Interviewer: The target is galactose-6-phosphate isomerase subunit LacB.

Target sequence: MRIAVSADERTGVADAVVDELRRRGHDPLVHGALSDDERPDWAWASERAARDVAEGRAEQGVVCCWTGTGASIAANKVAGVRAALCGDARTAEGARRWNDANVLALSLRSTSQAELEEILDAWFAAGPSEDPDDRANIDHLAEI

Starting minibinder: MSAKEKLKDYVEVAKSKGRLDPRDVYAVVKYYAEQRGVNADDPEELKDWLRELLEDDEELYEEVKEELEEYFEERQ

Predicted complex (target, then binder):
């Protein structure tokens, strides 16, 4: 799957996100500090990754900054993006299953290598539920 | 945030979760050391820089140093 990836610093797990996605057979499209010729700042980098998803150049995204909160905020400003800041595998599963999240946001400060692997396992193993109430909430996001 | 503040913030969160690990510590420290021109592949140069960076926080210095020493021992 094509996955847009951004980080504002190449610290913590930032490089490991790209490596893990490739190891799992995905095609990372890199932005921000992960690219040699882009502005690395979290608002710009996260916007670029989010636009790849919104415009169909990528099926999903992973956006990273120190706390993850700025990356999540910036991605969610792009129409059609449903970004979820996940700190553990159960949250990542829920974001996919109940919220149809299409962008994973991560904290470079708080995410260990082991947690990254657990989060990605749960994220890619889960898919959107068929529950009508869940679908109604997700559909409403497109009207905001 | 400065490198010192980020490293302190990182360690506090990692300890609260029981997940302080040599590889993760190295990944954080390496980035900030290299921004200052420090050779992060040289354990002594890295530790000297860390001592200077954390000169006013002996407990933090010792915790980070211990993880880095374990990291380099595992890579021998």
């Amino acid at each position: 799957m094509r996955i847009a990836v951004s980080a504002d610093e190449r610290t913590g797990v930032a490089d490991a996100v790209v490596d893990e996605l490739r190891r799992r057979g995905h095609d990372p499209l890199v932005h921000g500090a992960l690219s040699d010729d882009e502005r690395p700042d979290w608002a710009w980098a996260s916007e670029r990754a989010a636009r790849d998803v919104a415009e169909g150049r990528a099926e999903q995204g992973v956006v990273c900054c120190w706390t993850g909160t700025g990356a999540s905020i910036a991605a969610n400003k792009v129409a059609g993006v449903r970004a979820a800041l996940c700190g553990d595998a159960r949250t990542a599963e829920g974001a996919r299953r109940w919220n149809d999240a299409n962008v994973l946001a991560l904290s470079l400060r708080s995410t260990s290598q082991a947690e990254l692997e657990e989060i990605l396992d749960a994220w890619f193993a889960a898919g959107p539920s068929e529950d009508p109430d869940d679908r109604a909430n997700i559909d409403h996001l497109a009207e905001i | 945030m400065s490198a010192k503040e980020k490293l302190k913030d990182y360690v506090e969160v990692a300890k609260s979760k029981g997940r302080l690990d040599p590889r993760d510590v190295y990944a954080v420290v390496k980035y900030y050391a290299e921004q200052r021109g420090v050779n992060a592949d040289d354990p002594e140069e890295l530790k000297d820089w860390l001592r200077e960076l954390l000169e006013d926080d002996e407990e933090l210095y010792e915790e980070v140093k211990e993880e880095l020493e374990e990291y380099f021992e595992e890579r021998q």

Designer: All structures and binding effects discussed here are computer predictions, not laboratory measurements.

Interviewer: What does D24S do to the binder?

Designer: Predicted affinity falls sharply. Asp24, on the binder's second helix, rests against target Ser112 and hydrogen-bonds to the backbone of Gln113. With serine, the binder cannot be placed reliably, perhaps because the shorter, uncharged side chain loses that anchor.

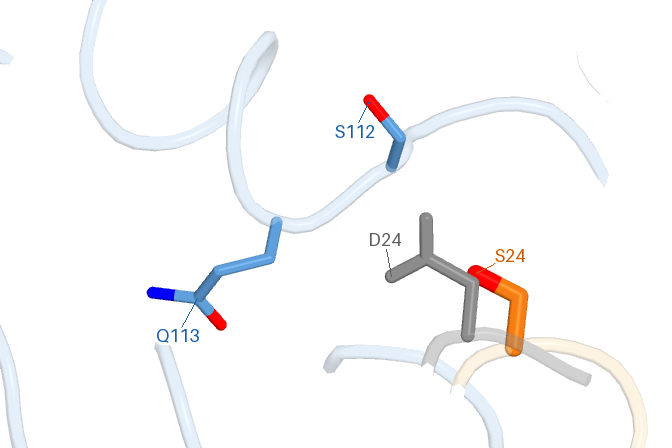
D24S near target Ser112 and Gln113, with the old side chain gray, the new one orange and target residues blue. Dashes in these pictures mark polar contacts in a single prediction; the description keeps to bonds found in a majority of the models.

Interviewer: And V13Q, on the first helix?

Designer: It is a far poorer predicted binder. Valine sits against target Arg109 and Ser110, whereas glutamine leaves the binding arrangement uncertain. A polar amide probably suits this spot less than a compact hydrocarbon.

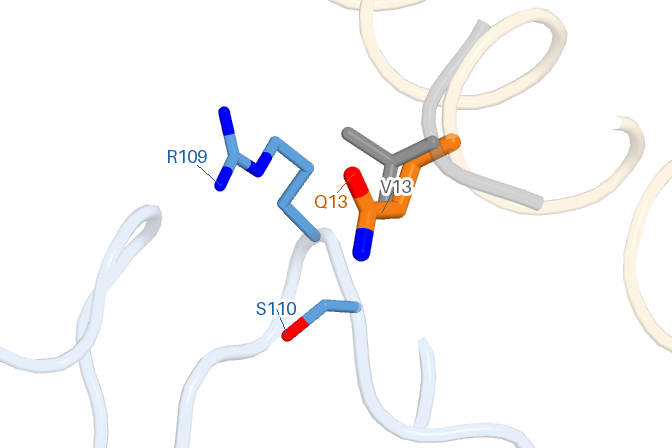
V13Q beside target Arg109 and Ser110.

Interviewer: How about K6R+A27S+V28H?

Designer: That mutant ranks better and becomes the incumbent. Arg6 keeps lysine's salt bridge to target Glu9 and contact with Trp66, and Ser27 meets Gly12 as alanine did. Where Val28 only grazed the target, histidine hydrogen-bonds to Thr11 and lies against Gly12 and Trp66. Binder Arg23 also reaches Gln113. Histidine is a plausible contributor, but this mutant cannot separate the mutations.

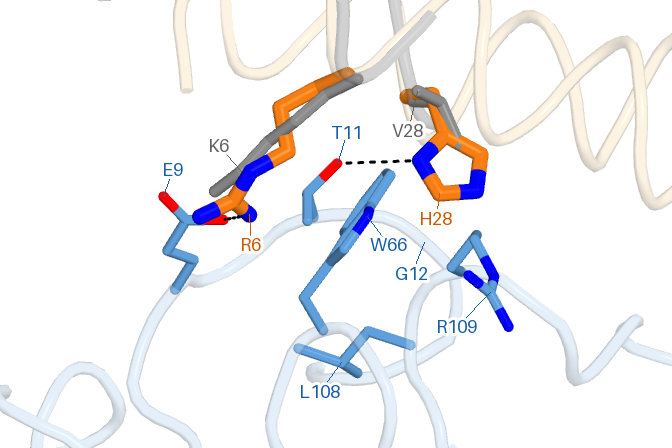
V28H and K6R with target Glu9, Thr11, Gly12, Trp66, Leu108 and Arg109.

Interviewer: What happens with D9Q?

Designer: It is predicted to be helpful, and is carried forward. Gln9 retains aspartate's hydrogen bond to target Trp66 and contact with Arg109, but gives up the salt bridge to that arginine. Binder Tyr10 also eases away from both residues. These contacts don't explain the gain.

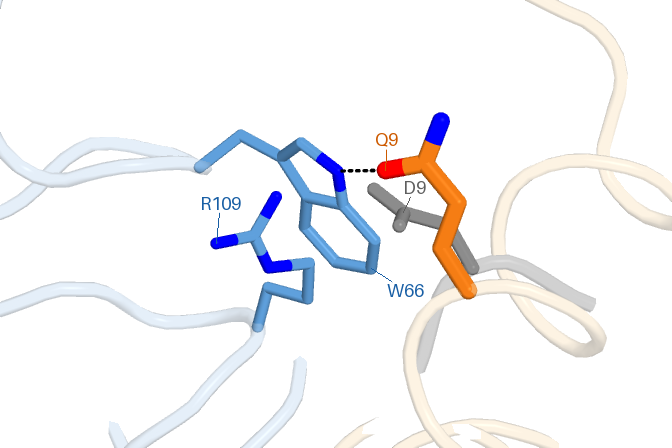
D9Q next to target Trp66 and Arg109.

Interviewer: What about H28M?

Designer: The mutant ranks worse. Methionine still meets target Trp66 but loses histidine's Thr11 hydrogen bond and Gly12 contact, while binder Arg23 and Ser27 lose their contacts too. Nonpolar bulk seems a poor substitute for a ring that can hydrogen-bond.

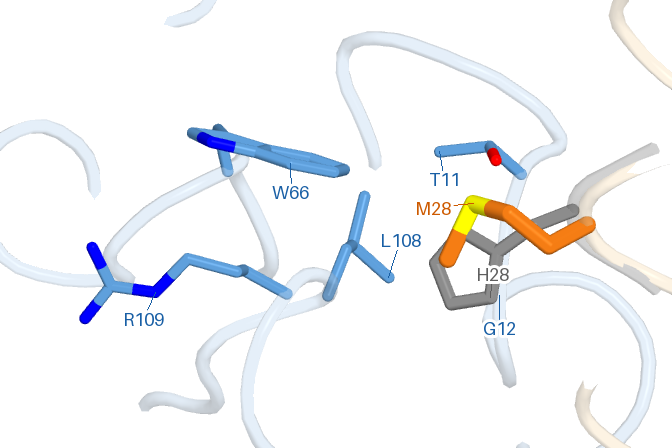
H28M among target Thr11, Gly12, Trp66, Leu108 and Arg109.

Interviewer: And S27L, next door?

Designer: I expect a weaker binder. Both serine and leucine touch target Gly12. Glycine lets a helix approach closely, so the larger side chain may crowd the fit.

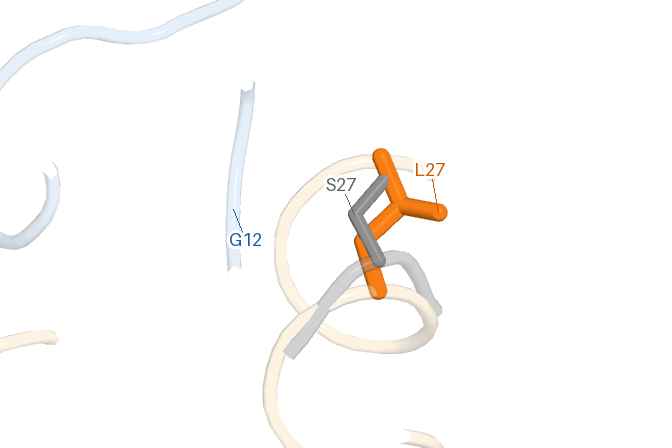
S27L facing target Gly12.

Interviewer: How does R19W+R23Q+Y32R fare?

Designer: It ranks far worse, with no dependable model of the complex. Arg19, in the loop between the first and second helices, formed salt bridges with target Glu115 and Glu118. Arg23 touched Gln113, and Tyr32 only skimmed the surface. Losing the charge at 19 is a likely cost, though it isn't isolated.

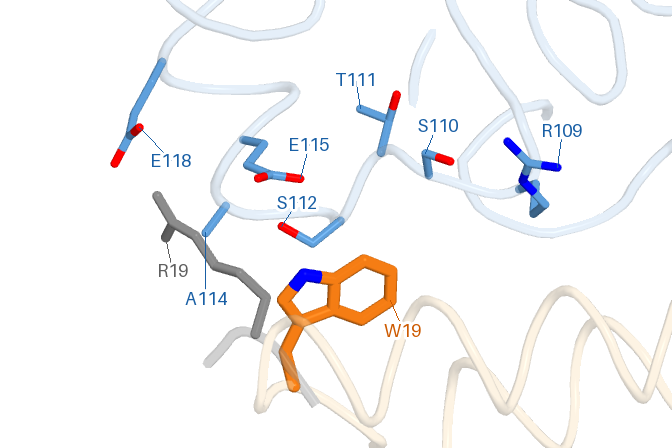
R19W with target Arg109, Ser110, Thr111, Ser112, Ala114, Glu115 and Glu118.

Interviewer: What does S27D do?

Designer: Predicted affinity falls. Aspartate keeps serine's contact with target Gly12, so no lost contact accounts for it. Like leucine, it may be too large, and its charge has no evident partner.

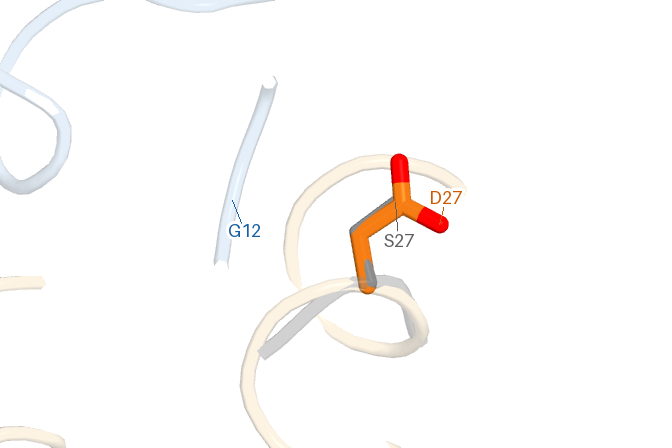
S27D opposite target Gly12.

Interviewer: And Y10V?

Designer: It is predicted to be harmless, but no improvement, so tyrosine stays. Valine settles against target Trp66 and Arg109, which tyrosine only brushed. Binder His28 adds contact with Thr11 and a hydrogen bond to the Leu108 backbone. Extra contacts need not mean a better prediction.

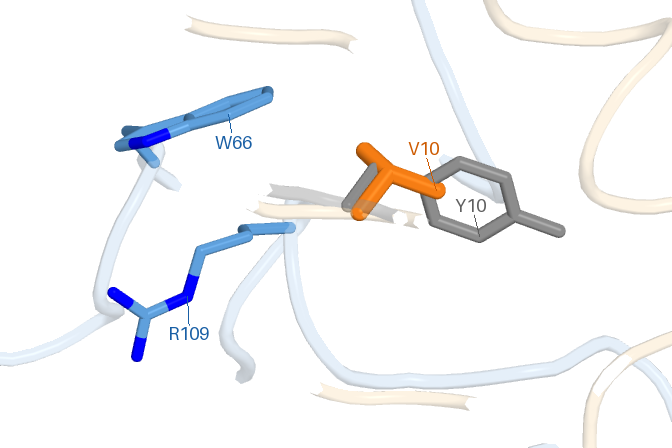
Y10V near target Trp66 and Arg109.

Interviewer: What about H28V, restoring the original residue?

Designer: That is a poorer predicted binder. Valine loses the hydrogen bond to target Thr11 and the Trp66 contact, and only grazes Gly12. Binder Met1 now meets Trp66 and Tyr32 hydrogen-bonds to Glu9, without compensating. This single reversal shows that histidine itself contributes to the prediction.

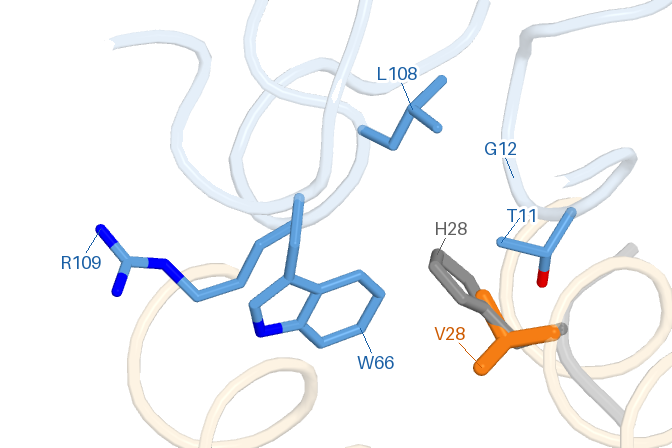
H28V with target Thr11, Gly12, Trp66, Leu108 and Arg109.

Interviewer: How about R6H+Q9N+Y32N?

Designer: Predicted affinity drops steeply. His6 touches target Thr11 and Trp66, but replaces the Glu9 salt bridge with a hydrogen bond. Asn9 hydrogen-bonds to Trp66 and Arg109, Asn32 loses tyrosine's faint contacts, and binder Arg19 loses its bridge to Glu118. Weaker charge pairing may be responsible, but no single mutation can be blamed.

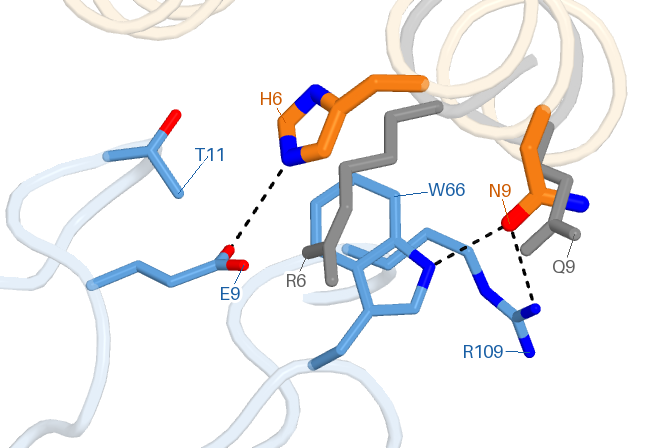
R6H and Q9N with target Glu9, Thr11, Trp66 and Arg109.

Interviewer: And Y10F+V13I+K47I?

Designer: This is expected to be a stronger binder, and is the new incumbent. Phe10 skims target Trp66 and Arg109 as tyrosine did, and Ile13 keeps valine's contacts with Arg109 and Ser110. Position 47, on the third helix, stays off the interface. Binder Arg23 gains a hydrogen bond to Gln113. Isoleucine may fill the space at 13 better, but the credit belongs to the set.

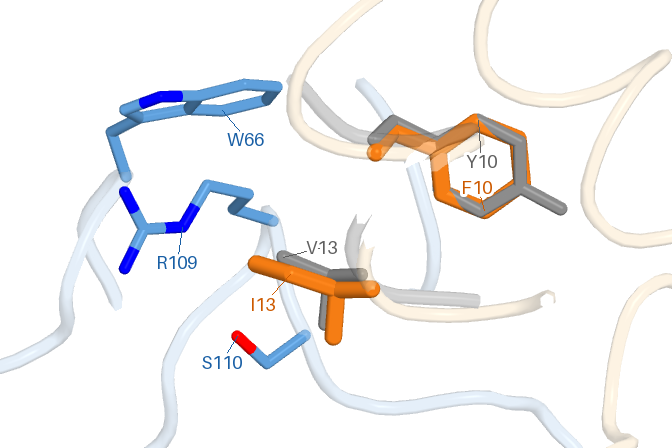
V13I and Y10F beside target Trp66, Arg109 and Ser110.

Interviewer: What does R23V do?

Designer: It ranks about the same, so arginine stays. Valine gives up both the hydrogen bond and the contact with target Gln113, suggesting that they contribute little.

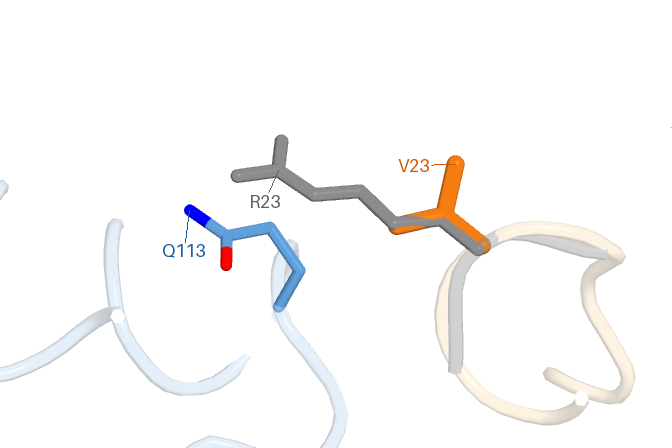
R23V near target Gln113.

Interviewer: And the charge reversal E55K?

Designer: Predicted affinity is essentially unchanged, and the mutation isn't kept. Neither residue at this loop position engages the target. Binder Arg23 loses its hydrogen bond to Gln113, again at no apparent cost.

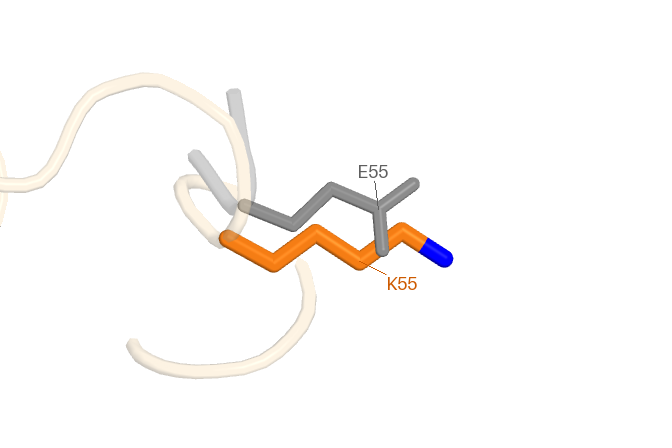
E55K, with no target residue close enough to draw.

Interviewer: How does M1Y+Q9N+Y31W fare?

Designer: The combination is predicted to be harmful. Tyr1 meets target Trp66 more fully than methionine did, and Trp31 covers Glu9, Arg10 and Thr11 as tyrosine did. Asn9 lacks the hydrogen bonds that glutamine makes to Trp66 and Arg109 in the incumbent. That might matter, but asparagine made them in the earlier combination, so its length alone is no explanation.

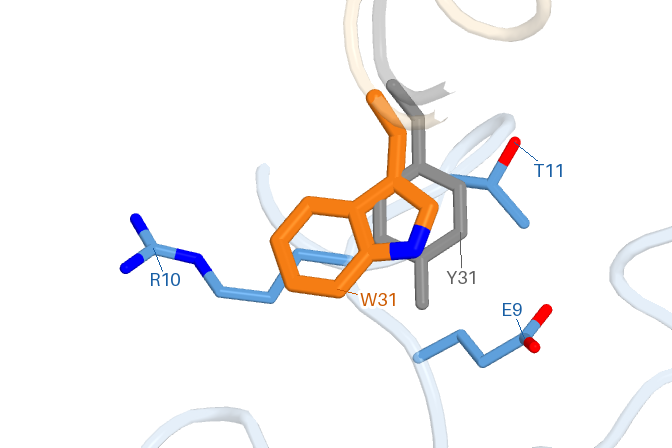
Y31W against target Glu9, Arg10 and Thr11.

Interviewer: What about F10S+I13E+K17R?

Designer: It is a much poorer predicted binder. Ser10 remains marginal, and Arg17 preserves lysine's hydrogen bond to the target's Ser110 backbone and salt bridge to Glu115. Glu13 keeps isoleucine's contacts and adds a salt bridge to Arg109, while binder Gln9 loses its hydrogen bond to that arginine. Together with V13Q, this suggests that position 13 disfavors polar groups, though the other mutations may contribute.

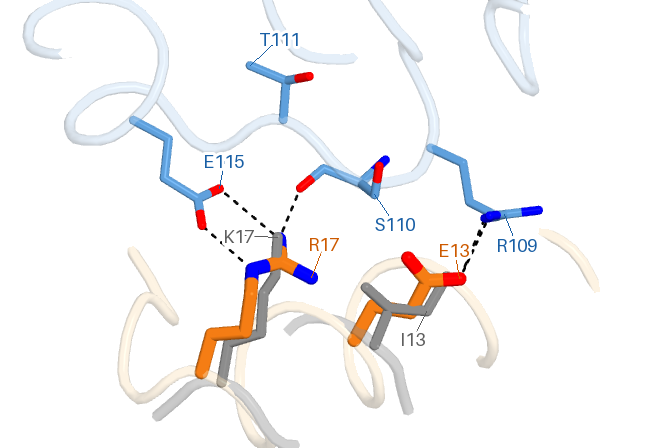
K17R and I13E with target Arg109, Ser110, Thr111 and Glu115.

Interviewer: And M1Y+I13V+D24E?

Designer: That mutant ranks far worse. Tyr1 leans on target Trp66, Val13 keeps isoleucine's partners, and Glu24 still touches Ser112 and hydrogen-bonds to the Gln113 backbone. However, binder Arg19 loses Glu118 and Arg23 loses Gln113. The longer acid may displace this part of the binder, although its effect isn't isolated.

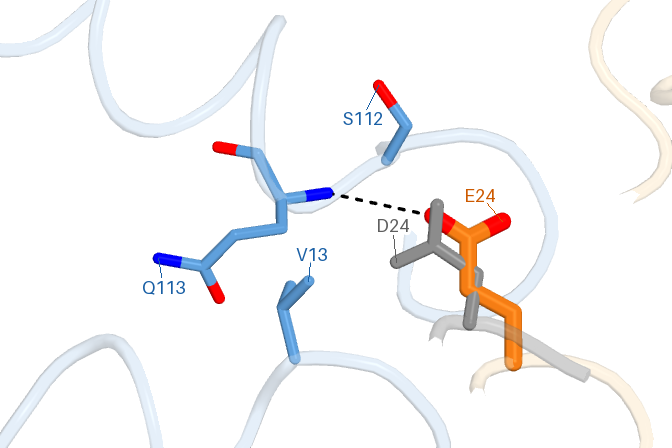
D24E near target Val13, Ser112 and Gln113.

Interviewer: What happens with R6Y+R19Y+S27D?

Designer: I expect a far weaker binder, and its placement on the target is uncertain. The tyrosines remove the charges that paired with target Glu9, Glu115 and Glu118, which probably adds to the penalty already predicted for Asp27 opposite Gly12.

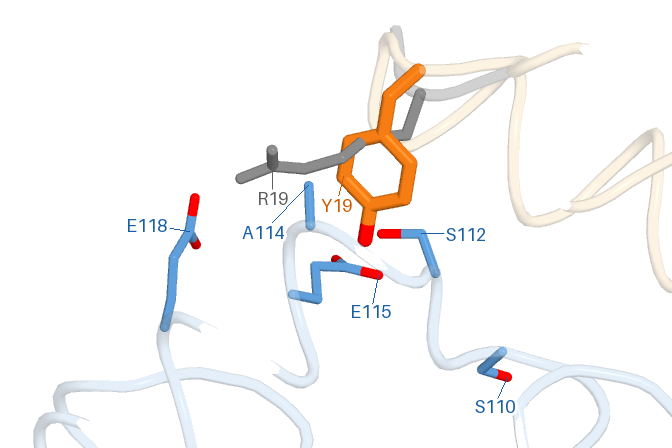
R19Y, with the mutant overlaid on the incumbent's pose, near target Ser110, Ser112, Ala114, Glu115 and Glu118.

Interviewer: How about D21A?

Designer: Predicted affinity rises, and it becomes the incumbent. Neither residue at this loop position makes a lasting target contact, and binder Arg23 loses its hydrogen bond to Gln113, so contacts don't explain the gain. Removing a negative charge from the loop that faces target Glu115 and Glu118 might help.

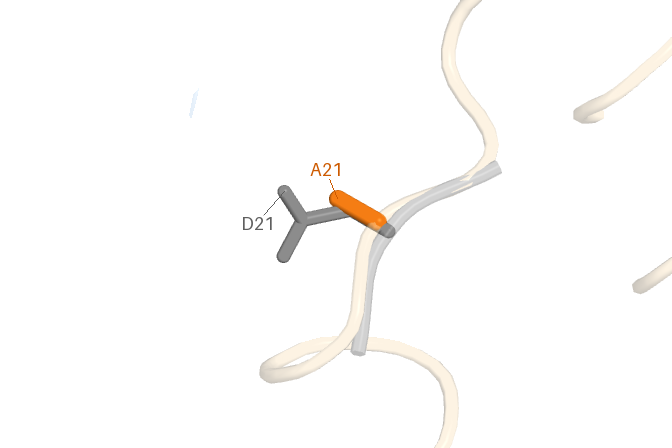
D21A, with no target residue near enough to show.

Interviewer: Which design is best overall?

Designer: That one, carrying K6R+D9Q+Y10F+V13I+D21A+A27S+V28H+K47I. It ranks far better than the start, and its interface is predicted with confidence.

Final sequence: MSAKERLKQFVEIAKSKGRLAPRDVYSHVKYYAEQRGVNADDPEELIDWLRELLEDDEELYEEVKEELEEYFEERQ

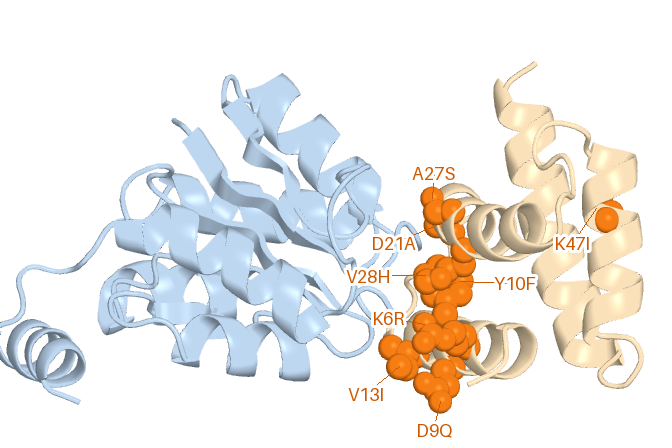
The final complex, with the target pale blue, the binder pale orange and side chains that differ from the start as orange spheres.

Interviewer: What does this target want from a binder?

Designer: The predictions favor positive side chains facing its glutamates: Arg6 at target Glu9, Lys17 at Glu115, and Arg19 at Glu115 and Glu118, although these positions were only changed in combinations. On the first helix, they favor glutamine at 9, hydrogen-bonding to target Trp66 and Arg109, and a branched hydrophobic residue at 13 against Arg109 and Ser110.

On the second helix, they favor aspartate at 24 for the target's Gln113 backbone, a small residue at 27 opposite Gly12, and histidine at 28, which meets Gly12 and Trp66 and hydrogen-bonds to Thr11 and the Leu108 backbone. Binder Tyr31 covers target Glu9, Arg10 and Thr11. Alanine is preferred to aspartate at 21, while binder positions 10, 23 and 55 appear tolerant.

The predictions argue against polar residues at 13, shortening Asp24, bulk or negative charge at 27, nonpolar replacements for His28 and, less certainly, removing the positive charges at 6 and 19.